Designing a minibinder for a STAS/SEC14 domain-containing protein

The target is a STAS/SEC14 domain-containing protein from Sandaracinus sp.

Target sequence: MELLESDERLSFGSAAGALITIAHGREMPSTFLLARQHIDRLYRAQAAPVGVLFVVAHEQGPPDNYKRDVQALLDDTREKLGPVSVAILSRGFVAAVYRSVGTVVLSMTGKRNSVSLHGSVADAADWLVERLPRPATRQTLEDAVAELELAHATQDAPRLR

Starting binder: SSNRPAPKTLDEFLAAVSAELKENGIDISPEELRAILERRKSTSPAALFSALKDRLSRRQAMVLIDVIERYERARAAQ

This is the structural model for those sequences.
Amino acid sequence: MELLESDERLSFGSAAGALITIAHGREMPSTFLLARQHIDRLYRAQAAPVGVLFVVAHEQGPPDNYKRDVQALLDDTREKLGPVSVAILSRGFVAAVYRSVGTVVLSMTGKRNSVSLHGSVADAADWLVERLPRPATRQTLEDAVAELELAHATQDAPRLR
Amino acid sequence: SSNRPAPKTLDEFLAAVSAELKENGIDISPEELRAILERRKSTSPAALFSALKDRLSRRQAMVLIDVIERYERARAAQ
Repeated sequence: MELLESDERLSFGSAAGALITIAHGREMPSTFLLARQHIDRLYRAQAAPVGVLFVVAHEQGPPDNYKRDVQALLDDTREKLGPVSVAILSRGFVAAVYRSVGTVVLSMTGKRNSVSLHGSVADAADWLVERLPRPATRQTLEDAVAELELAHATQDAPRLR
Repeated sequence: SSNRPAPKTLDEFLAAVSAELKENGIDISPEELRAILERRKSTSPAALFSALKDRLSRRQAMVLIDVIERYERARAAQ
């Protein structure tokens, strides 16, 4: 896994031709701008569509313009974007809201094999590895997410107190 | 702490994690830690952190991070 960027709200890494993203807090417009930039860079570097594993690791629910921002990202990265797998780790009502918005976005794009929603990183990784242009395992992607989680925790840990 | 010996093997790492977490209020055996890694088919310390983070307090998570850093430094020196 290559660490690309990490801060309090958001982490990006790359592994096996995929962009690995963890939202530690509610997504902001900058989330989608940065994702677009990383997709473009990875696409140019590998000369192949960029898969995405997107992990929603917070309980705050989607931002107000989430549907519109996701649609814009998909449209802006269309030829560069490979399969997108989303792991919604929140529970209960928050998870239901994310699934509802995701279902609407999927129905509008008509994509049955381009975007998929899951309740765990394991399931999201399983779905994605079968669709990546380069060989990868579920373990490769799960370890990449774990490495990114560790890097975030190490950088944001209160070390001065 | 930085004064503790760095574990050099996976077995030493798991033993150190278990002992230091127990000192900090959570009892997870080396055998359970190994089972977690085996279920993930991984020897990565990050996989252990990811599996445990929701069970650990902030203080306990910092202990685990410290053991991981000592282990990773020792491995990089080889």

All structures and effects here are computed predictions, with no experimental confirmation.

What happens with glutamate in place of the binder's Ala46, which rests against target Ala146, Glu147 and Leu150, and aspartate in place of Glu69, which forms a salt bridge with target Arg159?

Prediction: The pair is predicted to diminish binding sharply, and no reliable pose emerges. Glutamate may crowd the site and repel target Glu147.

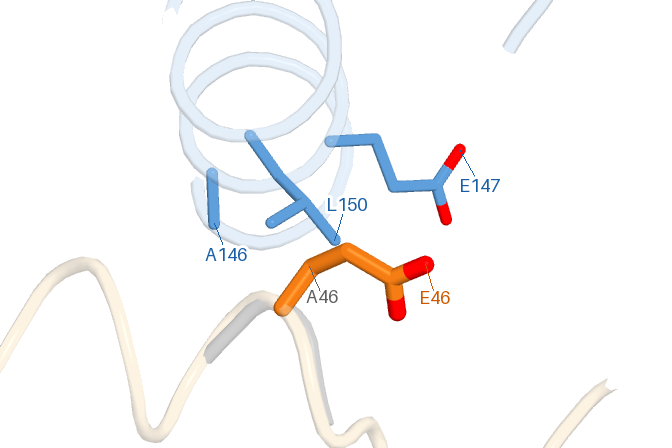
Glutamate replacing Ala46, overlaid on the earlier pose near target Ala146, Glu147 and Leu150, with old side chain gray, new orange and target blue. Only one of the repeated predictions is pictured each time, with dashes for its possible hydrogen bonds; only those that persist from model to model count as bonds in the text.

What about serine in place of the binder's Ala46, with glutamate in place of Lys53, the salt-bridge partner of target Glu149?

Prediction: Predicted binding is much weaker, with an uncertain pose. Reversing the charge probably turns attraction into repulsion, and serine's hydroxyl may suit target Leu150 poorly.

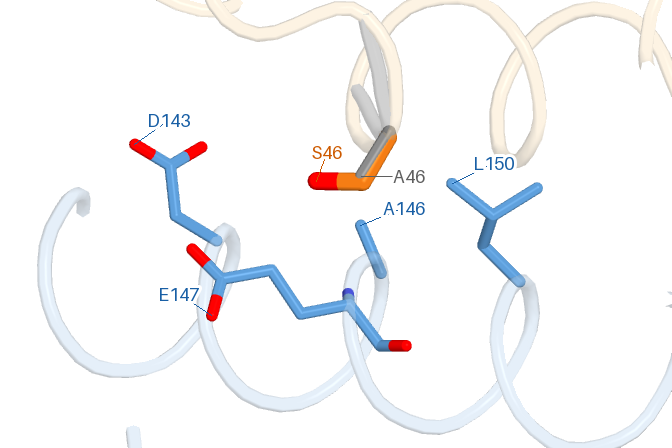
Serine replacing Ala46, overlaid on the earlier pose near target Ala146, Glu147 and Leu150.

How does the binder fare with glycine in place of Lys41, whose backbone hydrogen-bonds to target Gln139, and alanine in place of Ile65, which contacts target Ala153?

Prediction: It is expected to be a weaker binder and cannot be placed reliably. Glycine may loosen the loop, while alanine offers less nonpolar surface.

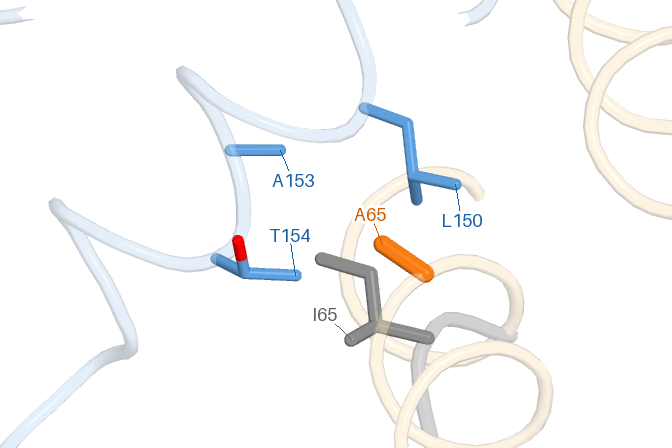
Alanine replacing Ile65, near target Leu150, Ala153 and Thr154.

Suppose the binder has valine in place of Ala46 and methionine in place of Ile68, two residues that touch target Leu150. What follows?

Prediction: This variant comes out far behind in the prediction, without a dependable pose. Both positions stay nonpolar, so shape may matter as much as hydrophobicity.

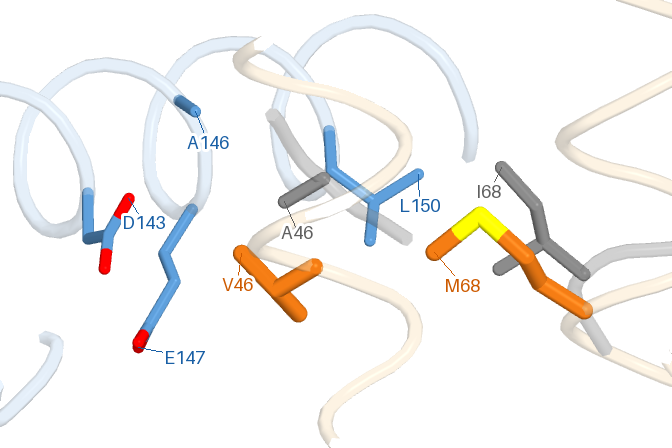
Valine replacing Ala46 and methionine replacing Ile68, near target Glu147 and Leu150.

What comes of phenylalanine in place of the binder's Leu64, which has no lasting target contact, and histidine in place of Glu69, the partner of target Arg159?

Prediction: Predicted binding is essentially unchanged, and the starting design remains the baseline. Phe64 stays off the target, His69 lies against target Thr154, and binder Phe49 loses contact with target Glu149. The Arg159 salt bridge appears dispensable.

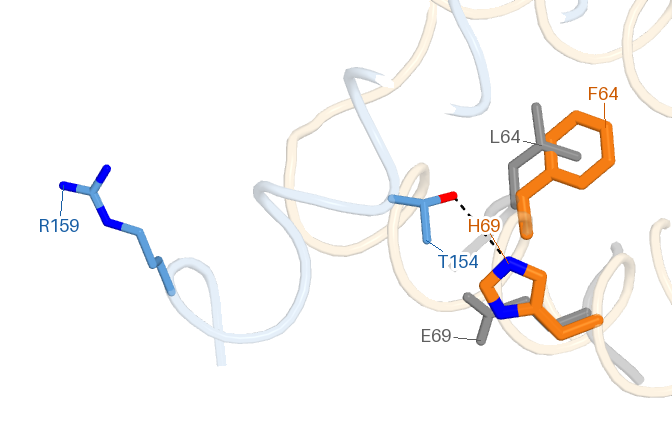
Histidine replacing Glu69 and phenylalanine replacing Leu64, with target Thr154 and Arg159.

And valine in place of both the binder's Phe49, which covers target Glu149, Leu150 and Ala153, and Ile68, which meets Leu150?

Prediction: The design is predicted to bind far more weakly, and its placement is uncertain. Shrinking both side chains probably leaves a gap over the target helix's nonpolar face.

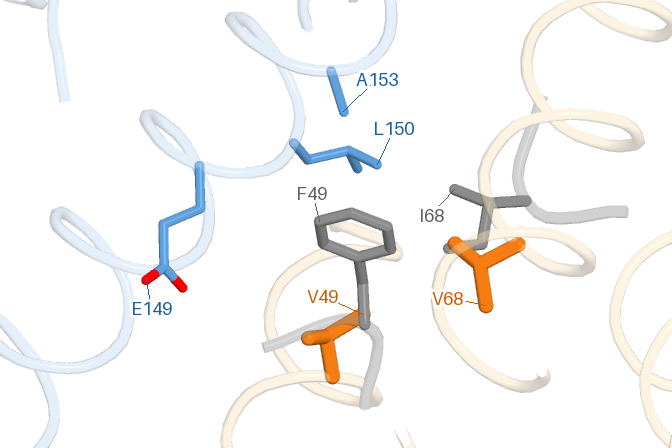
Valines replacing Phe49 and Ile68, near target Glu149, Leu150 and Ala153.

What is the effect of isoleucine in place of the binder's Arg40, which grazes target Gln139 and Ala146, and leucine in place of Lys41, whose backbone bonds to Gln139?

Prediction: The substitutions are predicted to diminish binding greatly, leaving no trustworthy pose. Losing two positive charges may reduce attraction to this acidic stretch of the target.

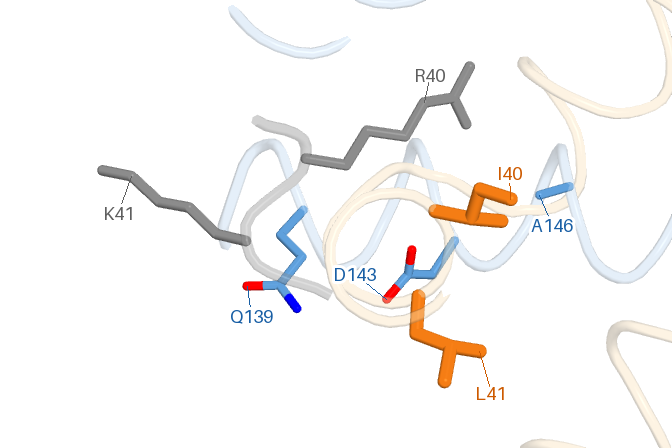
Isoleucine replacing Arg40 and leucine replacing Lys41, overlaid on the earlier pose near target Gln139, Asp143 and Ala146.

How about leucine in place of the binder's Ala46, set against target Ala146, Glu147 and Leu150, and isoleucine in place of Met62, which touches target Ala157?

Prediction: A much weaker binder is expected, with no settled pose. Leucine may hold the helices apart, though isoleucine could share the responsibility.

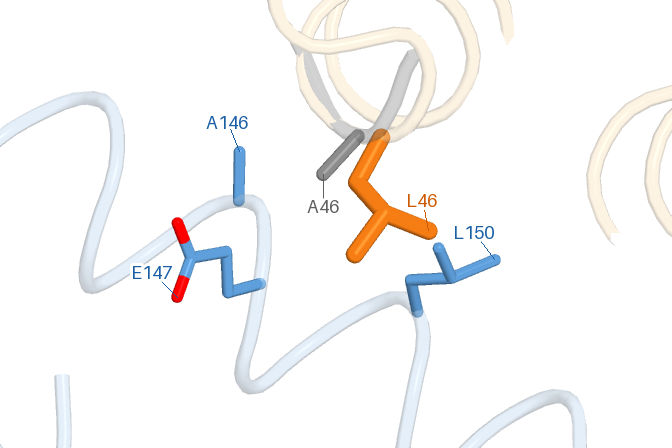
Leucine replacing Ala46, overlaid on the earlier pose near target Ala146, Glu147 and Leu150.

What if the binder carries glutamine in place of both Met62, which touches target Ala157, and Glu69, which pairs with target Arg159?

Prediction: Predicted binding is much stronger, and this becomes the baseline. Gln62 only brushes Ala157, Gln69 grazes target Thr154, and binder Lys53 loses its packing against target Glu149. These contacts do not explain the gain, though shedding a negative charge near an acidic helix may help.

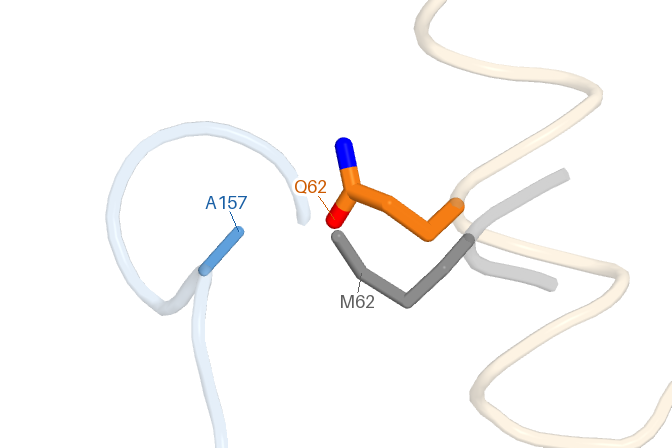
Glutamine replacing Met62, beside target Ala157.

What happens with glutamate in place of the binder's Leu10 and asparagine in place of Ser57, neither in steady contact with the target?

Prediction: The variant falls far behind the baseline in the prediction. Both new residues stay off the target, although binder Ile65 gains contact with target Thr154. A charge replacing leucine in the first helix may unsettle the binder's fold.

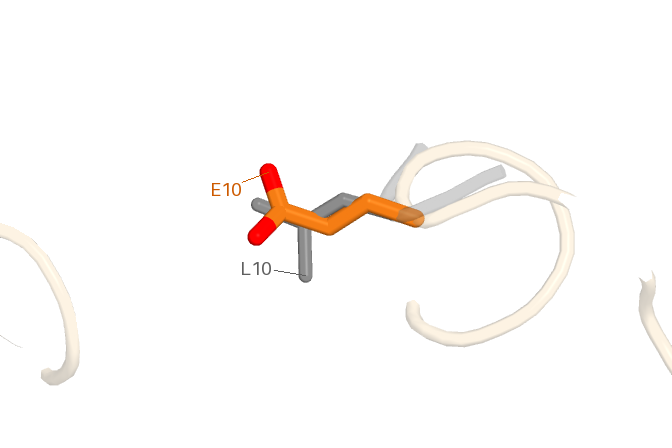
Glutamate replacing Leu10, with no target residue close enough to draw.

What about aspartate in place of the binder's Ala15, away from the interface, and glycine in place of Lys41, backbone-bonded to target Gln139?

Prediction: This design is predicted to bind more weakly. Asp15 makes no steady contact, and Gly41 only skims Gln139, without the hydrogen bond. Glycine's flexibility may let the loop drift.

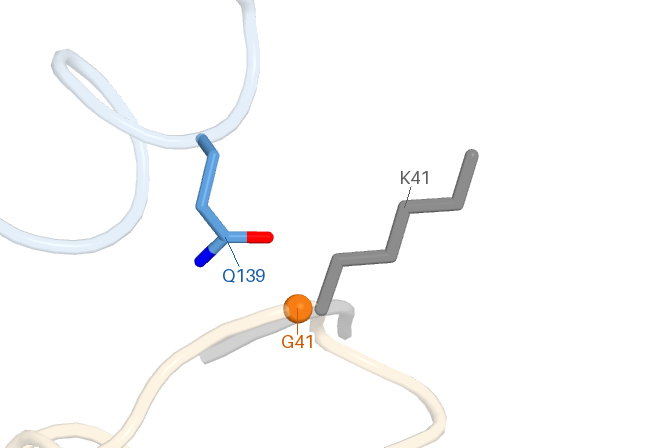
Glycine replacing Lys41, beside target Gln139.

How does the binder respond to lysine in place of Ile26 and proline in place of Arg58, both without lasting target contacts?

Prediction: Predicted binding is weaker. Neither replacement engages the target, so contacts offer no explanation. Lysine may disturb internal packing, or proline may alter the start of the fourth helix.

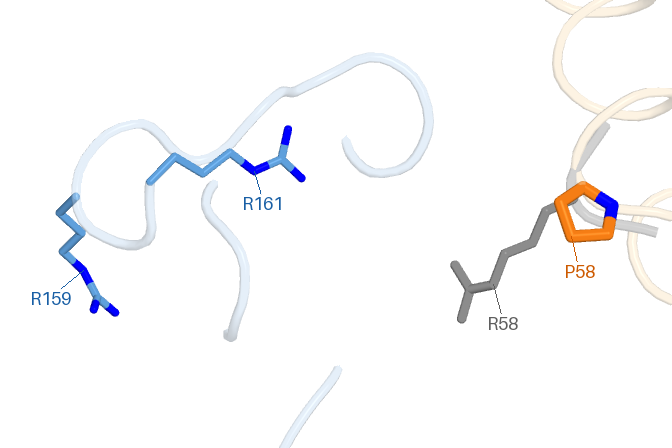
Proline replacing Arg58, with target Arg159 and Arg161.

What follows from aspartate in place of the binder's Ala15 and arginine in place of Glu72, neither of which steadily touches the target?

Prediction: The pair is predicted to boost binding greatly, and both substitutions join the baseline. Asp15 remains off the interface, while Arg72 forms a salt bridge with target Glu147. Turning a like charge into an opposite one is a plausible cause, although this round does not isolate it.

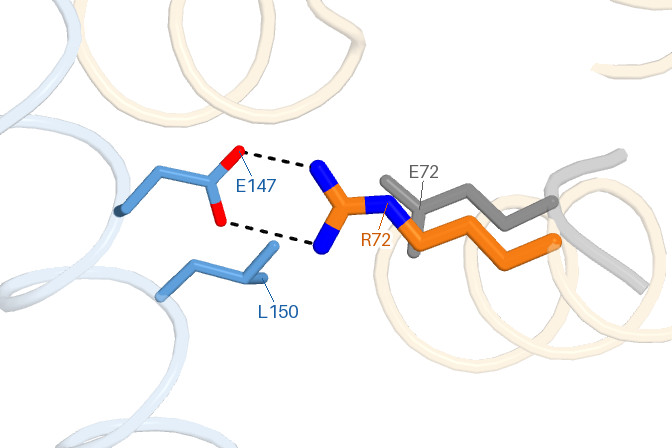
Arginine replacing Glu72, near target Glu147 and Leu150.

Suppose the binder has arginine in place of Gln62, now resting on target Ala157, and leucine in place of Gln69, which grazes target Thr154. What then?

Prediction: The variant comes out about level in the prediction, and the baseline stands. Arg62 touches both Ala157 and target Pro158, while Leu69 still only brushes Thr154. These peripheral positions seem to accept varied chemistry.

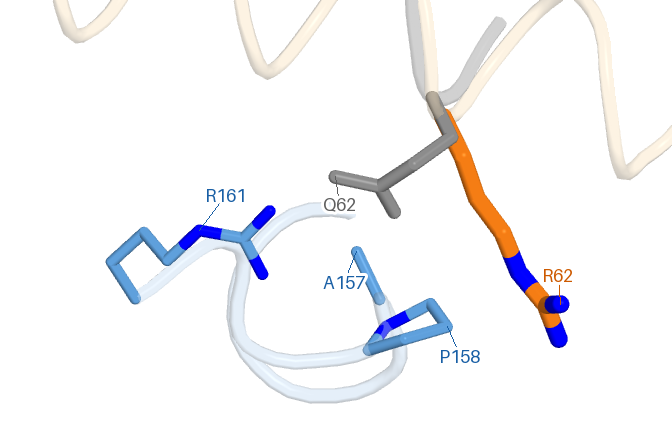
Arginine replacing Gln62, near target Ala157, Pro158 and Arg161.

What comes of leucine in place of the binder's Ala47, lightly touching target Asp143 and Ala146, and lysine in place of Arg72, paired with target Glu147?

Prediction: This is expected to be a far weaker binder. Lys72 keeps the salt bridge and Leu47 presses against Ala146, while binder Ser42 gains contact with target Gln139 and binder Phe49 loses target Glu149. Leucine's bulk may shift the helix, or lysine may hold Glu147 less well than arginine's broad tip.

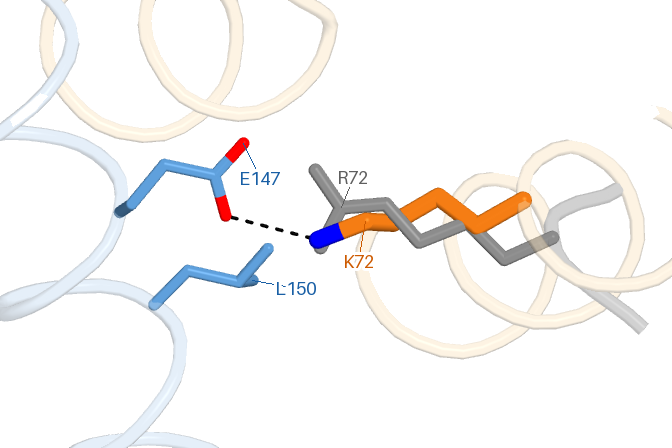
Lysine replacing Arg72, near target Glu147 and Leu150.

And glycine in place of the binder's Ile68, which meets target Leu150, with aspartate in place of Arg72, the partner of target Glu147?

Prediction: Predicted binding is far weaker, and no convincing pose appears. Glycine removes a nonpolar side chain and may weaken the helix, while aspartate probably repels Glu147.

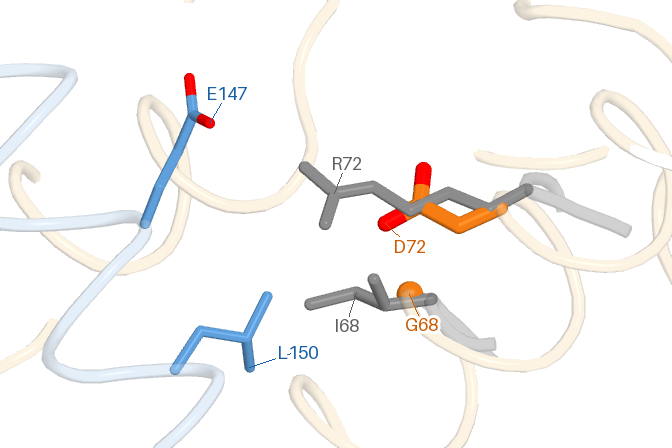
Glycine replacing Ile68 and aspartate replacing Arg72, near target Glu147 and Leu150.

What is the effect of glutamine in place of both the binder's Lys41, backbone-bonded to target Gln139, and Ala46, nestled against target Ala146, Glu147 and Leu150?

Prediction: The design is predicted to bind much more weakly. Gln41 retains the backbone bond, and Gln46 keeps alanine's neighbors and adds a hydrogen bond to Glu147. That bond may not repay the cost of crowding the site or losing lysine's charge.

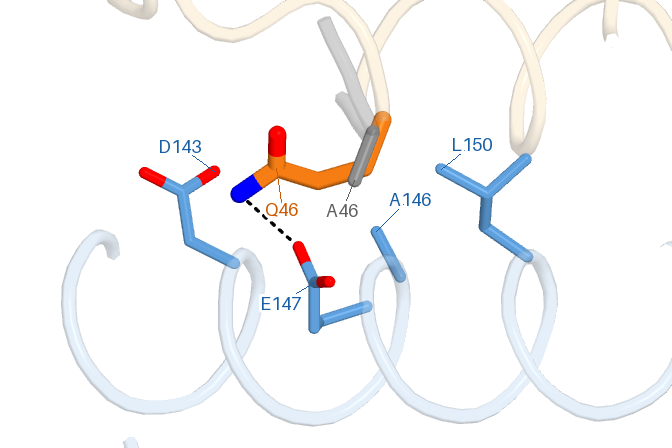
Glutamine replacing Ala46, near target Ala146, Glu147 and Leu150.

The best design overall carries Asp15, Gln62, Gln69 and Arg72. It is predicted to bind far more tightly than the starting binder, with a confidently modelled interface.

Final binder: SSNRPAPKTLDEFLDAVSAELKENGIDISPEELRAILERRKSTSPAALFSALKDRLSRRQAQVLIDVIQRYRRARAAQ

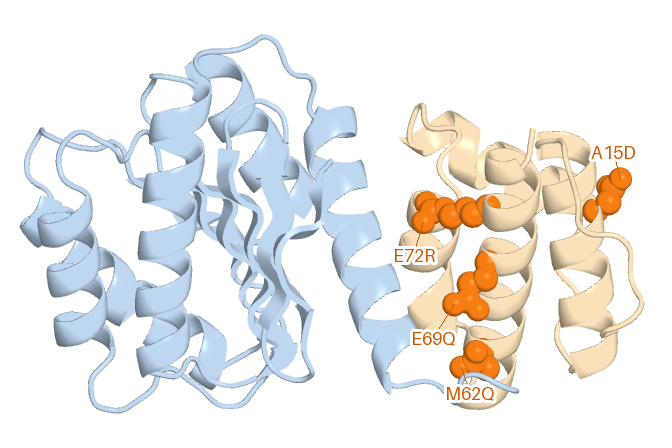
The final complex, target pale blue and binder pale orange, with side chains that differ from the start as orange spheres.

What does this target want from a binder? Because substitutions came in pairs, individual preferences are inferences. The predictions favor close nonpolar packing around target Ala146, Leu150 and Ala153, supplied by the binder's small Ala46, aromatic Phe49 and branched Ile65 and Ile68.

Around that center, they favor positive charges and hydrogen-bond donors. Binder Arg72 and Ser44 engage target Glu147, binder Ser50 and Lys53 meet target Glu149, binder Ser42 bonds to target Asp143, and the backbone of binder Lys41 holds target Gln139. Binder positions 62 and 69 are more flexible in their demands, with neutral glutamines serving well.

The predictions argue against replacing the binder's Ala46 or Lys41, adding bulk at position 47, shrinking the large nonpolar side chains, or facing the target's glutamates with acids. They also counsel care with nonpolar residues away from the interface, such as binder Leu10 and Ile26, which may support the fold.